The target was an MxaD family protein from Pseudomonadota.

Target sequence: MFNIYIEQMIARPIEEVFELLADHGAYSTFRGIKRSKLLEQGQSEKNGLGALRYLDLGIVNFDERITCFERPHRLDYKIERSAPLPFNHQLGSIKLEDADGHTKVTWVSKGTITIPLLGKLYFDKKFQTQGEKGFSSLLKQIERAESQ

Starting binder: MRRRRRLSRAERREMYRRLSRELRRLLRRLRRVRRRTRSPRKRREAAILIAMAKFAQFQAREQEEDDGDDEEFEELEQLAREIQRRKRRLESS

Predicted starting complex, target first:
């Protein structure tokens, strides 16, 4: 029962922010992501709806399906596979709003880590706090990213 | 072990440092258990325990640097003991 939620202003145009968030295969260029790969292309475009991305964070790795792709405002995803920790993921959602040439990002991720051990609540709590820090760090790196 | 008085900043830092070292040793033993186990079920459980111990070690190091509190230490210590209990069951079954 983690419920990750951040709101963050990015001093960067909305289209640039969206394209960096949508570049699934390049996530490993950000600190905190050890490896990234596009496993399956999307239905209409490579990184769009139906794409499947692999992200390795070190202690866990995920296959995430893109479930909503509305350039430049919305990118939703869902964990379909996780290792070694078992996740029951409900929703990942990234919403972008233009704010006078800057970008307001609202990033939500909800789920539970389905482990049978004492301390399950501890892990959900800590994953929530570490996830919020990780999302914030990734957005700051996007803000400072070199223009392509 | 129960602590009844508030710890100084230096005492807390040293306790977290010890816990981090214990978790590193636990990680080495868990990796050995995983390597030696042929059962797919036991290998999956060992992998989960390794991930939990890595996370706990990361938290202990962060608390050492950020002047962690006594409640976080007790939570991590309890988690480490649970991981050790589960490791022992894997070794004996």
């Amino acid at each position: 029962m983690f419920n990750i939620y951040i709101e963050q202003m990015i001093a960067r145009p909305i289209e640039e922010v969206f394209e960096l968030l949508a570049d699934h295969g390049a996530y490993s260029t950000f600190r905190g992501i050890k490896r990234s790969k596009l496993l399956e292309q999307g239905q209409s475009e490579k990184n769009g709806l139906g794409a499947l991305r692999y992200l390795d964070l070190g202690i866990v790795n995920f296959d995430e399906r893109i479930t909503c792709f509305e350039r430049p405002h919305r990118l939703d995803y869902k964990i379909e596979r996780s290792a070694p920790l078992p996740f029951n993921h409900q929703l990942g959602s990234i919403k972008l709003e233009d704010a006078d040439g800057h970008t307001k990002v609202t990033w939500v991720s909800k789920g539970t880590i389905t482990i049978p051990l004492l301390g399950k609540l501890y892990f959900d709590k800590k994953f929530q706090t570490q996830g919020e820090k990780g999302f914030s760090s990734l957005l700051k790196q996007i803000e400072r990213a070199e223009s392509q | 072990m129960r602590r009844r008085r508030r710890l100084s900043r230096a005492e807390r830092r040293e306790m977290y440092r010890r816990l981090s070292r214990e978790l590193r040793r636990l990680l080495r033993r868990l990796r050995r258990v995983r390597r030696r186990t042929r059962s797919p079920r036991k290998r999956r459980e060992a992998a989960i325990l390794i991930a939990m111990a890595k996370f706990a070690q990361f938290q202990a190091r962060e608390q050492e640097e950020d002047d962690g509190d006594d409640e976080e230490f007790e939570e991590l210590e309890q988690l480490a003991r649970e991981i050790q209990r589960r490791k022992r069951r894997l070794e004996s079954s």

All structures and binding effects described here came from computation, and none was measured.

## Trial 1: Leu76Met

Put simply, Leu76Met left the binder's predicted grip on the target about as it was. Leu76, in the binder's third helix, had rested against the target's Tyr122, whereas methionine only grazed that ring. A snug fit here seemed to matter little, and the starting design remained the template for further swaps.

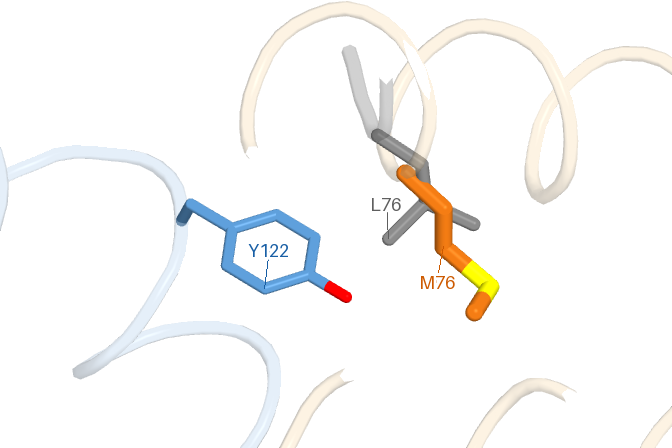
Leu76Met beside the target's Tyr122, with the old side chain in gray, the new one in orange and the target in blue. Throughout, dashed lines are the polar contacts of just the one model drawn; the description keeps to bonds found in a majority of the models.

## Trial 2: Ala51Met

Predicted affinity for the Ala51Met variant went down. Ala51, in the binder's second helix, had nestled against the target's loop residues Pro84 and Leu85. With methionine, the binder could not be placed reliably, so the new contacts were unknown. The longer side chain may have been too big for the space, and the swap was dropped.

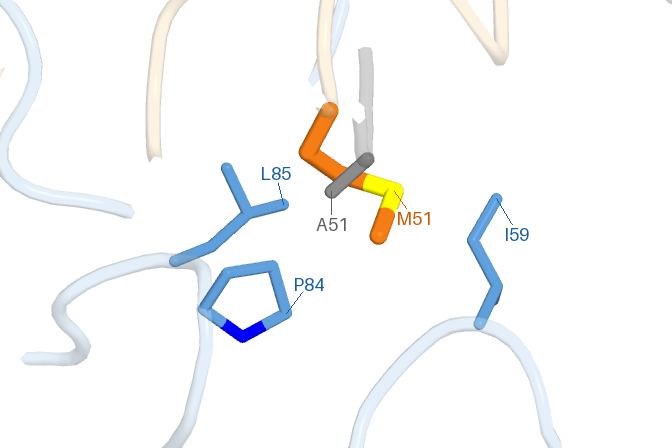
Ala51Met with the target's Ile59, Pro84 and Leu85.

## Trial 3: Glu72Gln

Introduced into the template, Glu72Gln produced no clear change in modelled binding. Glu72, in the third helix, had formed a salt bridge with the target's Lys126, and glutamine hydrogen-bonded to the same lysine. A neutral polar partner apparently served about as well as a charged one. The template kept glutamate.

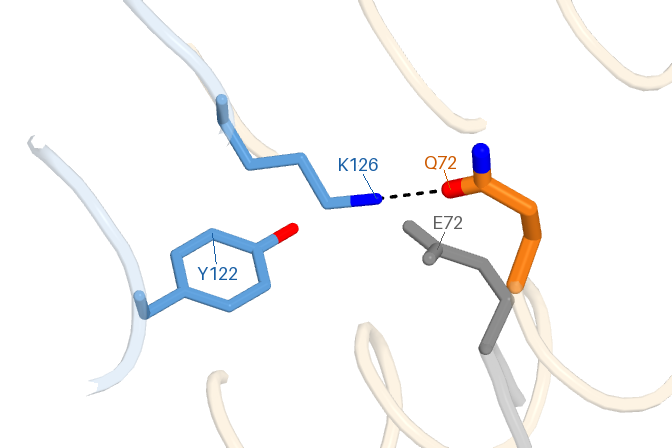
Glu72Gln with the target's Tyr122 and Lys126.

## Trial 4: Lys87Val

The binder with Lys87Val was predicted to roughly match the template. Neither side chain at this late position in the third helix made lasting contact with the target, which probably explained why losing the charge mattered so little. Lysine stayed.

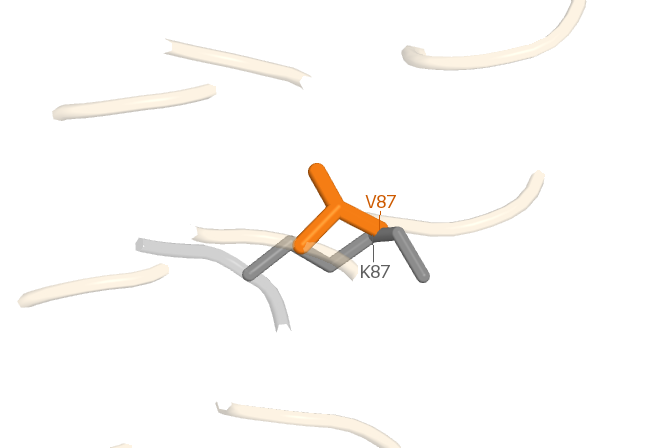
Lys87Val, with no target residue near enough to draw.

## Trial 5: Phe58Met and Glu62Ile

With Phe58Met and Glu62Ile tried together, binding held steady in the model. Both positions lay in the second helix, at the fringe of the interface. Phe58 had brushed the target's Gln130, and methionine brushed the target's Ile59 instead. Glu62 had lightly touched the target's Gln130 and Lys133, while isoleucine engaged neither. Only faint contacts had changed, and neither swap was kept.

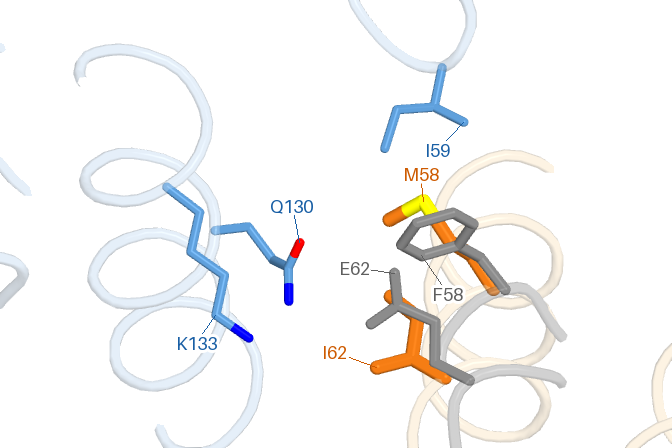
Phe58Met and Glu62Ile with the target's Ile59, Gln130 and Lys133.

## Trial 6: Gln78Phe

Put simply, Gln78Phe made the binder stick far more tightly in the prediction. Gln78, in the third helix, had had no consistent partner, but the phenylalanine ring settled against the target's Leu118. The binder's Met52 and Arg86 also gained contact with that leucine, although its Lys54 lost the target's Ile59. Burying the greasy surface of Leu118 was the likely source of the gain. This variant became the template.

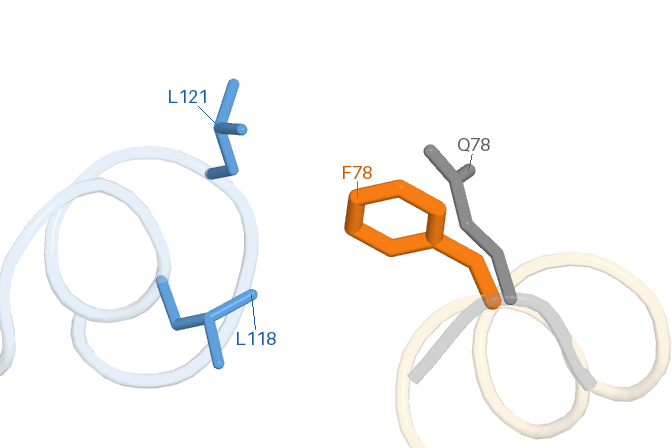
Gln78Phe with the target's Leu118 and Leu121.

## Trial 7: Phe78His

Predicted affinity for the Phe78His variant fell sharply. Histidine still lay against the target's Leu118, but its smaller, polar ring was presumably a poorer cover for a leucine. Elsewhere, the binder's Glu72 gained a hydrogen bond to the target's Tyr122, and its Glu75 lost a salt bridge with the target's Lys126. Phenylalanine stayed.

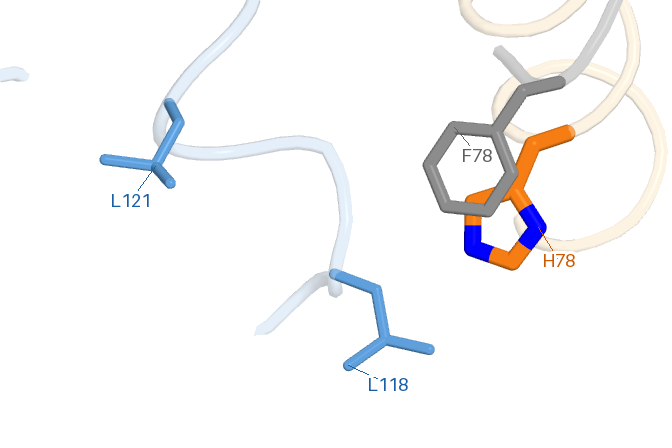
Phe78His with the target's Leu118 and Leu121.

## Trial 8: Glu72Tyr

Introduced into the template, Glu72Tyr produced a large loss in computed binding. Glutamate had paired with the target's Lys126, while the tyrosine variant gave no trustworthy model of the complex. Since glutamine had been tolerated on the earlier template, the ring's bulk was a likelier cause than the missing charge. The swap was discarded.

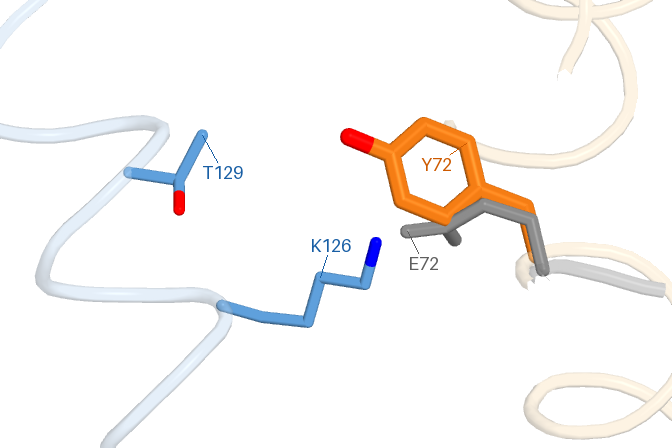
Glu72Tyr with the target's Lys126 and Thr129.

## Trial 9: Phe78Lys and Leu79Phe

The binder with Phe78Lys and Leu79Phe was predicted to fall far short of the template. Lysine gave up the hold that Phe78 had on the target's Leu118. Next door, Leu79 had contacted the target's Tyr122 and Phe123, and phenylalanine kept these while adding Gly119.

The binder's Ile48, Met52 and Phe55 lost contact with the target's Ile115, Phe123 and Tyr122, respectively. New interactions, including a salt bridge from the binder's Glu62 to the target's Lys133, did not compensate. The loss fitted a need for a hydrophobic residue at binder position 78, but the two swaps could not be judged separately. Both were dropped.

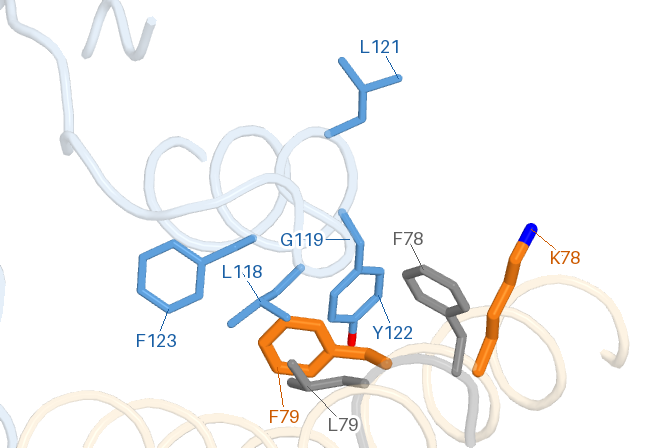
Phe78Lys and Leu79Phe with the target's Leu118, Gly119, Tyr122 and Phe123.

## Trial 10: Glu82Leu

When Glu82Leu was tried, modelled binding dropped steeply. Leucine lay against the target's Leu118, as glutamate had from this third-helix position. However, the binder's Arg86 lost both its contact with Leu118 and its hydrogen bond to the backbone of the target's Pro116, and the binder's Glu62 lost a hydrogen bond to the target's Gln130. Glu82, a helical turn from Arg86, may have helped orient the arginine through its polar tip. It was retained.

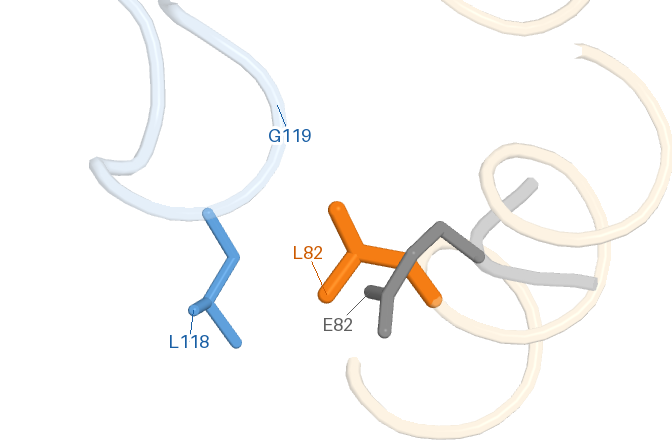
Glu82Leu with the target's Leu118 and Gly119.

## Trial 11: Met52Tyr

Put simply, Met52Tyr made the predicted attachment much weaker. Met52 had reached from the second helix into a hydrophobic cluster formed by the target's Ile115, Leu118 and Phe123. No dependable binding arrangement emerged with tyrosine. A rigid ring with a hydroxyl plausibly could not fit where flexible methionine had, and the template was unchanged.

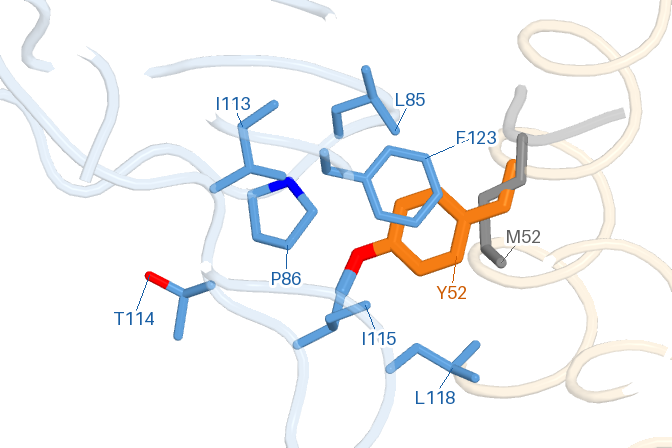
Met52Tyr among target residues including Ile115, Leu118 and Phe123.

## Trial 12: Phe55Ile

Predicted affinity for the Phe55Ile variant went up. Phe55, in the second helix, had spread across the target's Ile59, Tyr122, Phe123, Lys126 and Gln130, whereas isoleucine touched only Ile59 and Phe123. The binder's Ala51, Glu62 and Glu75 also lost their links to the target's Pro84, Gln130 and Lys126, respectively.

These losses did not explain the gain. Possibly the smaller side chain kept the useful hydrophobic contacts without crowding the polar residues nearby. The variant became the template.

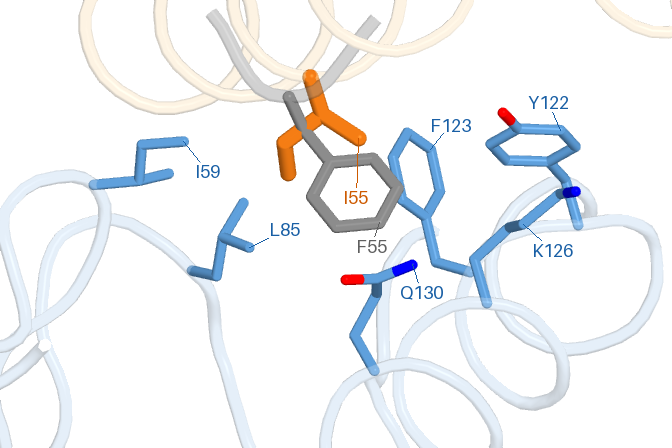
Phe55Ile with the target's Ile59, Tyr122, Phe123, Lys126 and Gln130.

## Trial 13: Gln59Asp and Leu79Val

Introduced into the template together, Gln59Asp and Leu79Val produced a gain in predicted binding. The binder's Gln59, in the second helix, had only skimmed the target's Tyr122, Lys126 and Gln130. Aspartate sat closely against Tyr122 and Lys126, hydrogen-bonding to the tyrosine and forming a salt bridge with the lysine. At binder position 79, valine kept leucine's contacts with the target's Tyr122 and Phe123 but no longer reached Leu118.

The binder's Glu62 gained a hydrogen bond to the target's Gln130 and a salt bridge with Lys133. The binder's Ile48 shifted from the target's Pro86 and Ile115 to Pro84, and its Met52 lost Leu118. Better polar pairing was a plausible explanation, though neither swap was tested alone. Both entered the template.

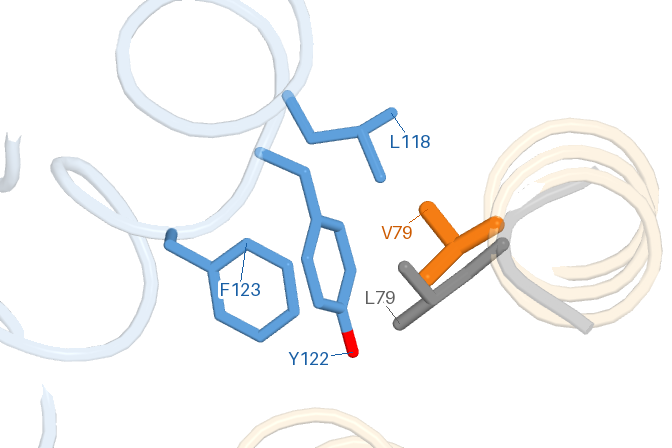
Leu79Val with the target's Leu118, Tyr122 and Phe123.

## Trial 14: Glu82Gln

The binder with Glu82Gln was predicted to perform about like the template. Glutamine preserved the contact with the target's Leu118, although the binder's Phe78 lost its own. Set beside the leucine result on an earlier template, this suggested that position 82 needed polarity or a glutamate-like shape more than charge. Glutamate stayed.

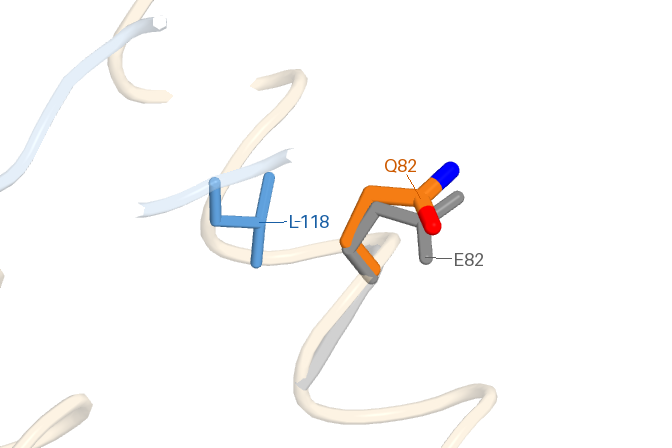
Glu82Gln beside the target's Leu118.

## Trial 15: Ile48Leu

With Ile48Leu tried, binding remained about level in the model. Ile48, in the second helix, had leaned on the target's Pro84. Leucine met the target's Leu85 and Ile115 instead, and the binder's Ile55 also reached Leu85. One set of hydrophobic contacts seemed as good as the other, and the swap was not adopted.

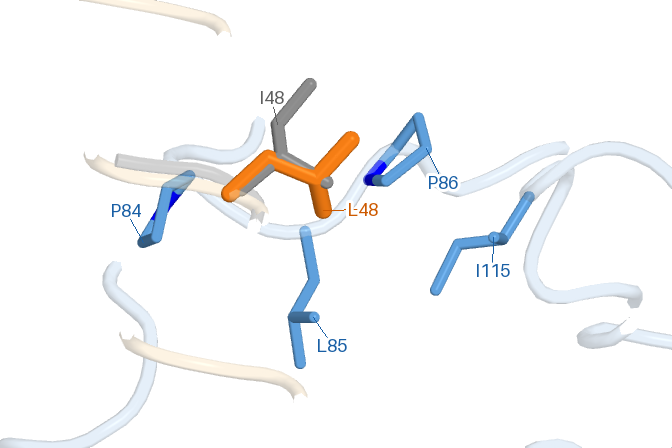
Ile48Leu with the target's Pro84, Leu85, Pro86 and Ile115.

## Trial 16: Ala51Leu

Put simply, Ala51Leu greatly loosened the binder's predicted hold. Alanine had contacted the target's Leu85, and leucine added the target's Ile59 and Pro84. The binder's Ala47 and Ile48 gained contacts with the Pro84–Leu85 loop, and its Ile55 gained a backbone hydrogen bond to the target's Gln130.

Against this, the binder's Ile55, Glu62 and Leu76 lost their interactions with the target's Ile59, Gln130 and Tyr122, respectively. Together with the methionine result, this suggested that extra bulk here pushed the binder out of its preferred seat. Alanine stayed.

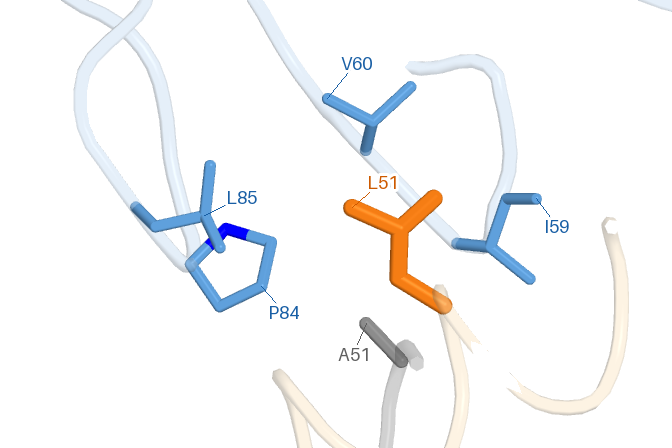
Ala51Leu with the target's Ile59, Val60, Pro84 and Leu85.

## Trial 17: Arg29Leu

Predicted affinity for the Arg29Leu variant stayed about the same. Neither arginine nor leucine engaged the target persistently from this position in the first helix, so there was probably little to gain or lose. The swap was not kept.

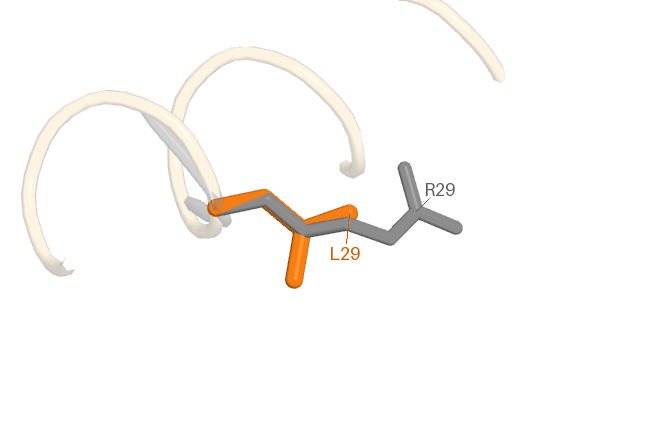
Arg29Leu, with no target residue within drawing range.

## The resulting design

The best design was the variant from trial 13, carrying Phe55Ile, Gln59Asp, Gln78Phe and Leu79Val. It was predicted to bind far better than the starting design, and its interface was modelled with confidence.

Final binder: MRRRRRLSRAERREMYRRLSRELRRLLRRLRRVRRRTRSPRKRREAAILIAMAKIAQFDAREQEEDDGDDEEFEELEFVAREIQRRKRRLESS

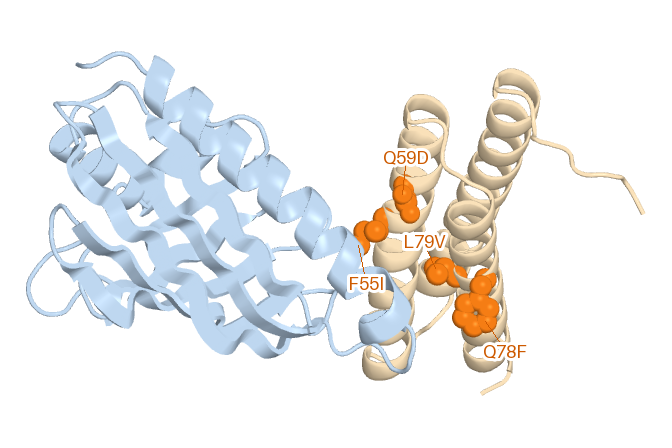
The whole final complex, with the target in pale blue, the binder in pale orange and the side chains that differ from the start as orange spheres.

## What the target wanted

The predictions favored a hydrophobic core built from the binder's second and third helices. The clearest gain came from phenylalanine at binder position 78, which in the final model covered the target's Leu117 and Leu118. Around the target's Phe123, the favored set was flexible Met52, compact Ile55 and Val79, the last supported only in combination with Asp59. Beside the target's Pro84 and Leu85, binder position 51 did best as alanine, while position 48 accepted either isoleucine or leucine.

Around that core, the predictions favored polar partners. The binder's Asp59 met the target's Tyr122 and Lys126, its Glu62 met Gln130 and Lys133, and its Glu75 met Lys125. The binder's Arg86 hydrogen-bonded to the backbone of the target's Pro116. Binder positions 72 and 82 tolerated either glutamate or glutamine.

The swaps to avoid, by these predictions, were larger side chains at binder position 51, tyrosine at 52 or 72, a polar residue in place of Phe78, and leucine at 82. Swaps at positions 29 and 87, outside the interface, offered nothing. A side chain's fit appeared to count for more than its reach, since Ala51Leu touched more of the target and weakened predicted binding, while Phe55Ile touched less and strengthened it.